Researcher: The target is a ubiquitin Mut7-C domain-containing protein from Desulfosarcina ovata, possibly just one domain of it: MKIRVRLYGTLGNDIPDHDRRTGKRVALPDGSKVSDLIAHLSIPPGKIGIITVDGNLAKAFDTLFEGNYVCMYHPIAGG

The starting design is a 71-residue minibinder: DNHGLSREEMRDLFRVLAKNVKDGLKDPEKRAEVKRIQRQLDSPLSDAEFERLFRRYVRVVAKAFGLSIHQ

This is the structural model for those sequences.
Amino acid sequence: MKIRVRLYGTLGNDIPDHDRRTGKRVALPDGSKVSDLIAHLSIPPGKIGIITVDGNLAKAFDTLFEGNYVCMYHPIAGG
Amino acid sequence: DNHGLSREEMRDLFRVLAKNVKDGLKDPEKRAEVKRIQRQLDSPLSDAEFERLFRRYVRVVAKAFGLSIHQ
């Protein structure tokens, strides 16, 4: 299945072919979860905060489907 | 300091969270808390005040939906 991921802030700086505004198209096995996407991108889970799938708040164990648009944001770290 | 999010990106996150609150947060106490923070974010704020309040907003919304920040 093919999905699009957008990594906000600096999350995508080291991700090949990721554009901060338009994201990256990613191919995953059918039945893959949000956590599988994170592992595919090699992003440490502790660097990710809010996740949405097609504009809906999501959890790491949620299943992804063909054509989903996934957004990931930095965690709520202190400032 | 935005800790990596631009102002446009913070606006995007605010917008998507506000939609999820409007469409899916039913608890009256949690909705009231979120709405209070939303009104404060619309007021004139220093950059430091805005960042503190925005982080609180995100945390409160995430907690209201049962989300772990570090899932």
């Amino acid at each position: 299945m093919k999905i699009r991921v957008r990594l906000y802030g600096t999350l995508g700086n080291d991700i090949p072919d990721h554009d901060r505004r338009t994201g990256k198209r990613v191919a995953l096995p059918d039945g893959s979860k949000v956590s599988d996407l994170i592992a595919h991108l090699s992003i440490p889970p502790g660097k990710i905060g809010i996740i949405t799938v097609d504009g809906n708040l999501a959890k790491a164990f949620d299943t992804l489907f063909e054509g989903n648009y996934v957004c990931m944001y930095h965690p709520i770290a202190g400032g | 300091d935005n800790h990596g999010l631009s102002r446009e990106e913070m606006r995007d996150l605010f917008r998507v969270l506000a939609k999820n609150v409007k469409d899916g947060l039913k608890d009256p106490e949690k909705r009231a808390e979120v709405k209070r923070i939303q009104r404060q974010l619309d007021s004139p704020l220093s950059d430091a005040e805005f960042e503190r309040l925005f982080r609180r907003y995100v945390r409160v919304v995430a907690k209201a939906f049962g989300l772990s920040i570090h899932q």

Where does it sit?

Modeller: All the structures and binding effects here are computed, not measured. The binder's helices 1 and 3 cover target residues Ile50, Leu57, Tyr73 and Ile76. Along the polar edges, binder Glu9 and Asp12 form salt bridges with target Arg20 and Arg6, and binder Asn20 hydrogen-bonds to the backbone of target Gly55 and Leu57.

Researcher: With L5M+E33R+F54L, would you predict a stronger or weaker binder?

Modeller: Stronger, so this becomes the working design. In the binder's opening loop, Met5 keeps leucine's contacts with target Tyr8 and His74 and also reaches Tyr73 and Ile76. Leu54 in helix 3 meets target Ile76, where phenylalanine had no steady contact. Position 33 stays off the interface. Fuller hydrophobic packing probably helps, though no single substitution can take the credit.

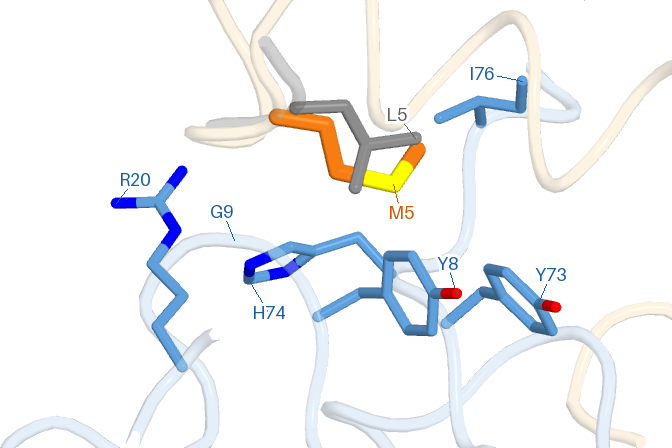
L5M is shown near target Tyr8, Tyr73, His74 and Ile76, with the old side chain gray, the new one orange and target residues blue. The close-ups each come from a single predicted structure, whose polar contacts are dashed; the discussion ignores those that don't recur across predictions.

Researcher: Is D1S expected to enhance or reduce affinity?

Modeller: It is expected to enhance it, and Ser1 is carried forward. The binder's first residue loses a negative charge, but neither side chain touches the target steadily, so the contacts don't explain the gain.

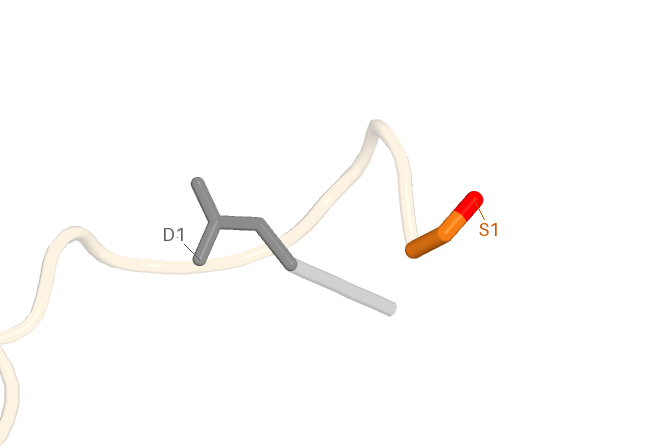
D1S is shown with no target residue close enough to draw.

Researcher: Is N2Y+V61F+L67Q bad news for binding?

Modeller: Yes, predicted binding suffers badly, and the working design stands. The pose shifts. Binder Tyr2 gains hydrogen bonds to the backbone of target Pro75 and Ala77, and Phe61 meets target Ile76. But polar Gln67 gives up leucine's hold on target Leu57 and Lys59, and binder Leu13 leaves target Ile50. The new contacts apparently cannot make up for the lost packing.

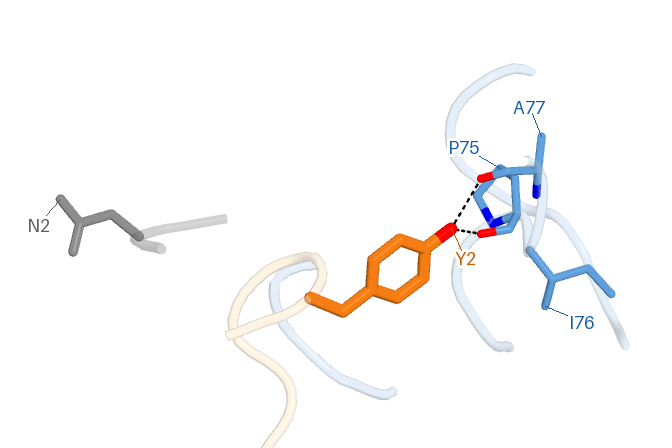
N2Y is shown near target Pro75, Ile76 and Ala77, with the old binder laid onto the new pose.

Researcher: Would R59K+H70N make a stronger or weaker binder?

Modeller: Neither; the prediction is comparable, so neither substitution is kept. Lys59 in binder helix 3 picks up target Ala77, while Asn70 in the tail trades histidine's packing on target Gly46 for a graze of Ile48. These peripheral changes may be minor or may cancel.

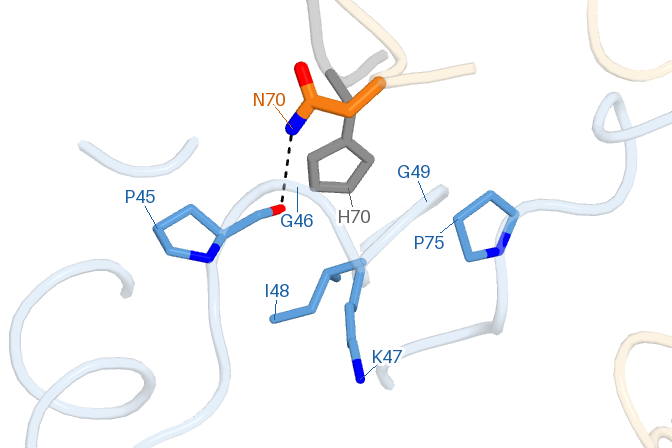
H70N is shown near target Gly46, Ile48 and Pro75.

Researcher: Should S43G raise or lower affinity?

Modeller: It is expected to do neither, and Ser43 stays. Glycine allows more backbone freedom, but this binder loop position has no steady target contact either way.

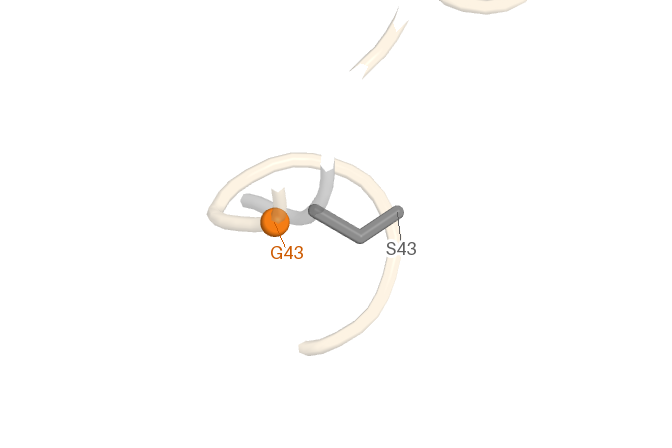
S43G is shown without target residues, as none lies close enough.

Researcher: Does V58I+V61A spell trouble for binding?

Modeller: Yes, predicted binding falls, and both helix 3 valines stay. Binder Val58 spans target Ile50 and Ile76, whereas the larger isoleucine keeps only Ile76. Ala61 loses valine's faint touch on target Leu57, and binder Val16 leaves target Tyr73. The hydrophobic fit seems poorer, though either substitution could be responsible.

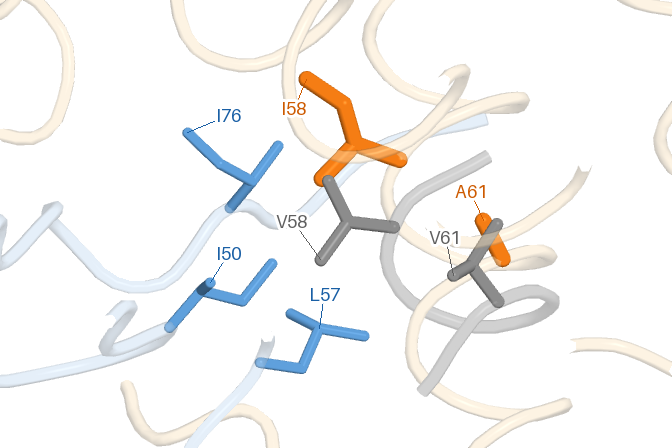
V58I and V61A are shown with target Ile50, Leu57 and Ile76.

Researcher: Would you call N2D+N20F+R55M stronger or weaker?

Modeller: Much weaker in the prediction, so it is dropped. Phe20 in binder helix 1 still lies against target Asn56 and Leu57, but its ring cannot make asparagine's hydrogen bonds to the target backbone. Binder Met55 only brushes target Ile76, where arginine packs, and Asp2 makes no steady contact. Losing those hydrogen bonds is one plausible cause.

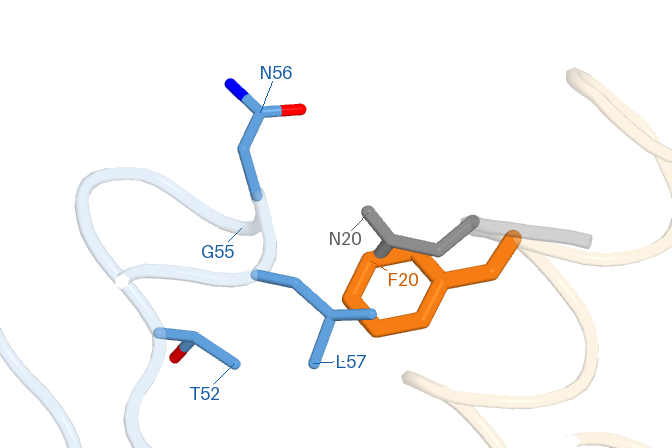
N20F is shown beside target Gly55, Asn56 and Leu57.

Researcher: Is R11E+D23N expected to be affinity-enhancing or affinity-reducing?

Modeller: Enhancing, by prediction, and both join the working design. Neither helix 1 position contacts the target steadily, before or after. Elsewhere, binder His3 gains a backbone hydrogen bond with target Thr10 and binder Met10 meets target Ile76, while binder Met5 swaps target Tyr73 for Gly9. Any benefit looks indirect.

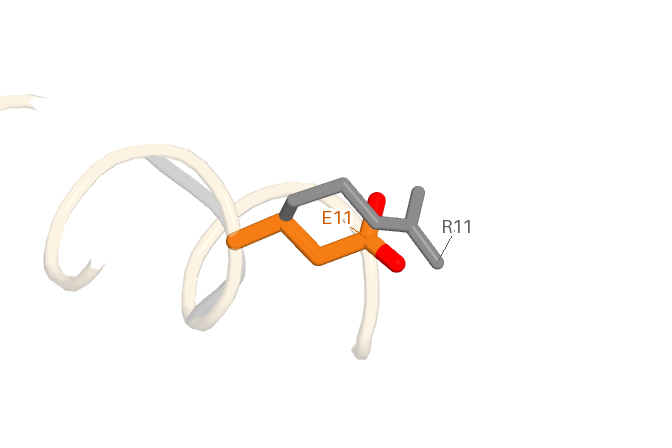
R11E is shown with no target residue near enough to include.

Researcher: Is R59M bad news?

Modeller: No, predicted binding is about the same, and the arginine stays. Binder Arg59 only skims target Ala77 and Gly78, and methionine skims Ala77, so the charge here seems to matter little.

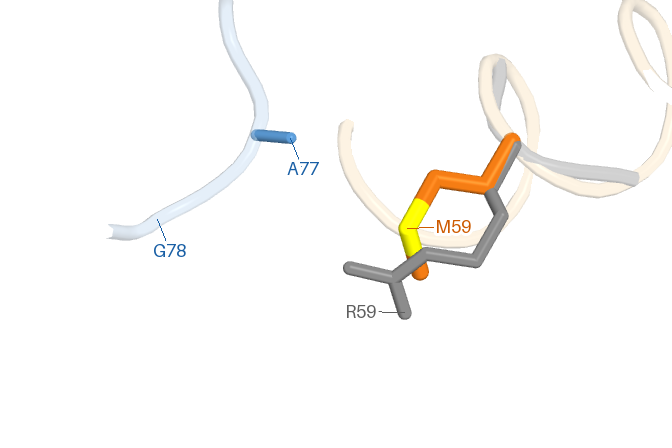
R59M is shown near target Ala77 and Gly78.

Researcher: With L17T+L67H, is the binder stronger or weaker?

Modeller: It is predicted to be far weaker, and both leucines stay. Binder Leu17 covers target Ile50 and Leu57, but the smaller, more polar threonine hardly reaches Ile50. Binder His67 loses the contacts with target Leu57 and Lys59. Together they strip packing from target Leu57, a likely reason for the drop.

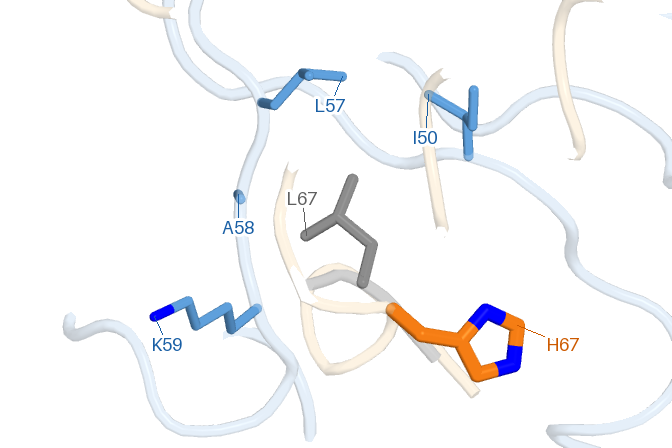
L67H is shown with target Ile50, Leu57, Ala58 and Lys59.

Researcher: Should H70L enhance or reduce affinity?

Modeller: Neither is expected, and it is not adopted. Binder His70 now only brushes target Gly46 and Pro75, and leucine is just as loose against Pro45, Gly46 and Ala77. A hydrophobic side chain apparently finds little to bury here.

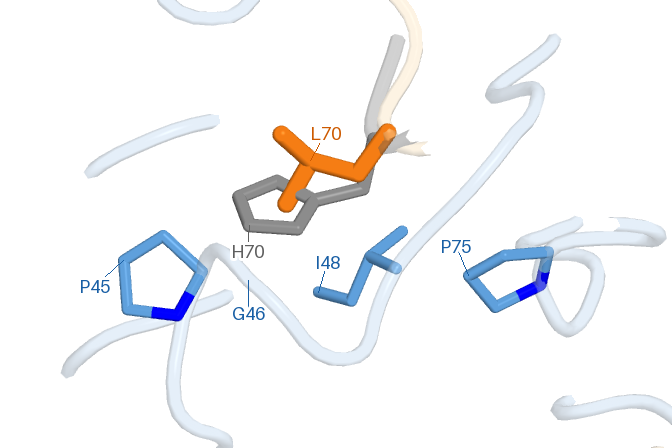
H70L is shown near target Pro45, Gly46 and Pro75.

Researcher: Would N20Q+E51P+F65L hurt binding?

Modeller: Yes, the predicted loss is large, and the working design is unchanged. The longer binder Gln20 keeps the hydrogen bond to target Gly55 but loses the one to Leu57. Binder Leu65 scarcely reaches target Leu57, which phenylalanine covers. Pro51 loses a faint contact with target Ile76 and could distort helix 3. Any of these may contribute.

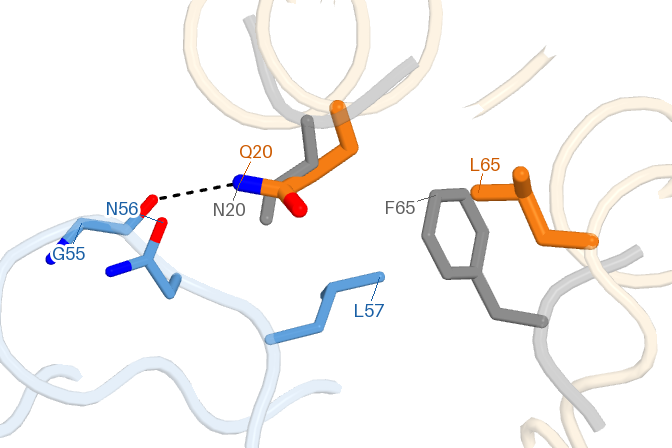
N20Q and F65L are shown with target Gly55, Asn56 and Leu57.

Researcher: Does L13M give a stronger or weaker binder?

Modeller: Weaker, as modelled, so Leu13 stays. Both side chains pack from helix 1 onto target Ile50 and Tyr73. Binder Asp12 loses its hydrogen bond to target Tyr8, though binder Glu9 gains one to target Gly9. Leucine's branched shape may fit better than flexible methionine, but the contacts alone don't settle it.

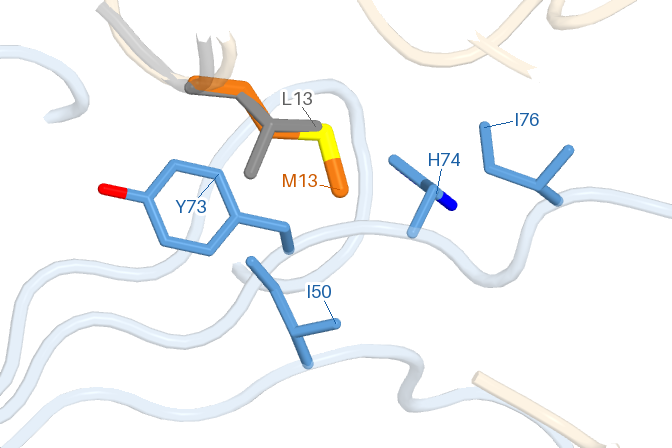
L13M is shown with target Ile50, Tyr73, His74 and Ile76.

Researcher: Is H70W expected to raise or lower affinity?

Modeller: Neither in the prediction, and histidine is retained. Tryptophan makes no steady target contact despite its large ring, again suggesting that this part of the binder's tail contributes little.

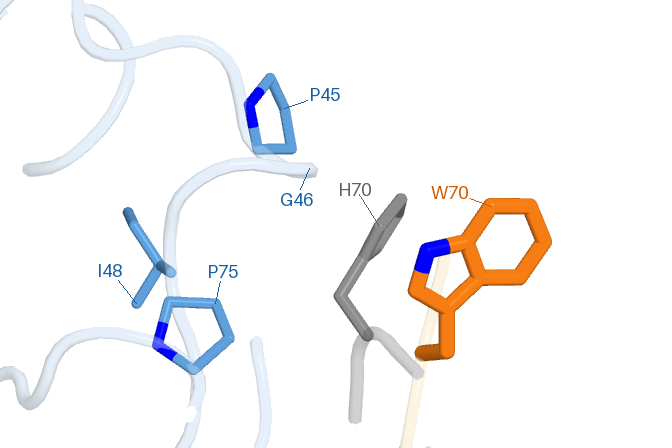
H70W is shown near target Pro45, Gly46, Ile48 and Pro75.

Researcher: Is L13I+R59Y+F65Y bad news for binding?

Modeller: Yes, predicted binding drops sharply, and none is kept. Binder Ile13 holds target Tyr73 but loses Ile50. Tyr65 still packs on target Leu57, and Tyr59 has no steady contact. Binder His3 and Met10 also leave target Ile76. A shape preference at position 13 would fit the methionine result, though isoleucine's effect is not isolated.

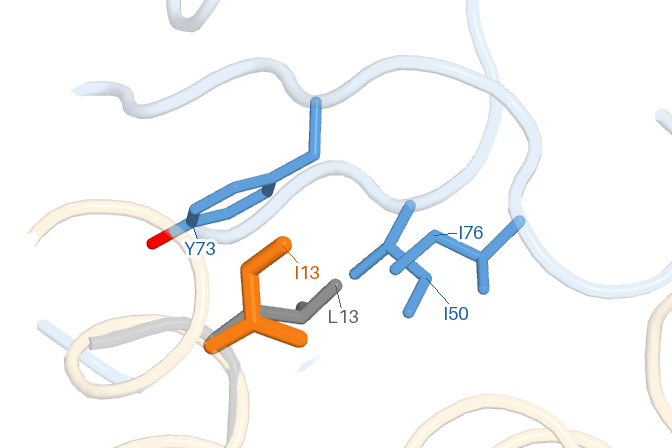
L13I is shown with target Ile50, Tyr73 and Ile76.

Researcher: Would L17W+R55I+L67I be stronger or weaker?

Modeller: Far weaker by prediction, so it is set aside. Binder Trp17 still contacts target Ile50 and Leu57, but Ile67 only grazes Leu57. Binder Ile55 packs on target Ile76 without the hydrogen bond that arginine now makes to its backbone. Binder His3, Met5 and Met10 all lose target Ile76, perhaps because tryptophan's bulk alters how the binder sits.

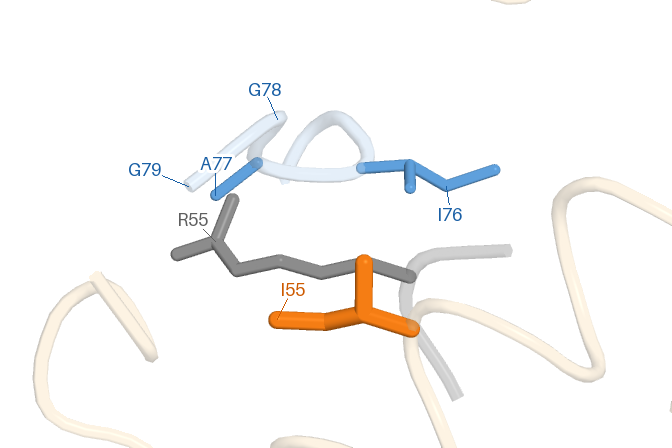
R55I is shown with target Ile76, Ala77, Gly78 and Gly79.

Researcher: Which design is best overall?

Modeller: The one carrying D1S+L5M+R11E+D23N+E33R+F54L. It is predicted to bind far better than the start, with a confidently modelled interface: SNHGMSREEMEDLFRVLAKNVKNGLKDPEKRARVKRIQRQLDSPLSDAEFERLLRRYVRVVAKAFGLSIHQ

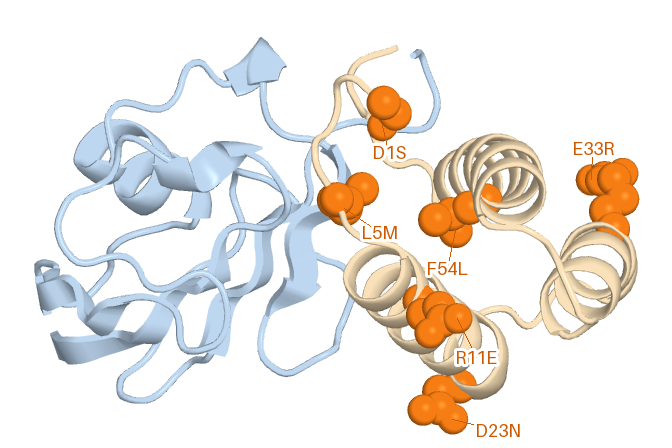
The whole final complex is shown with the target pale blue, the binder pale orange and side chains that differ from the start as orange spheres.

Researcher: What does this target want from a binder?

Modeller: The predictions favor close hydrophobic packing. Binder Leu13, Val16 and Leu17 cover the target patch around Ile50 and Tyr73. Binder Leu17, Phe65 and Leu67 surround target Leu57, while binder Met5, Met10, Leu54 and Val58 gather around target Ile76.

At the edges, the favored design keeps acidic Glu9 and Asp12 opposite target Arg20 and Arg6, with Asn20 and Arg55 hydrogen-bonding to the target backbone. Binder positions 43, 59 and 70 tolerate the substitutions tried without a predicted gain.

The predictions argue against polar side chains at binder positions 17 and 67, losing Asn20's hydrogen bonds, and assuming that one hydrophobic side chain can stand in for another. Among the predicted losses, only L13M stands alone, so the other cautions are inferences from combined substitutions.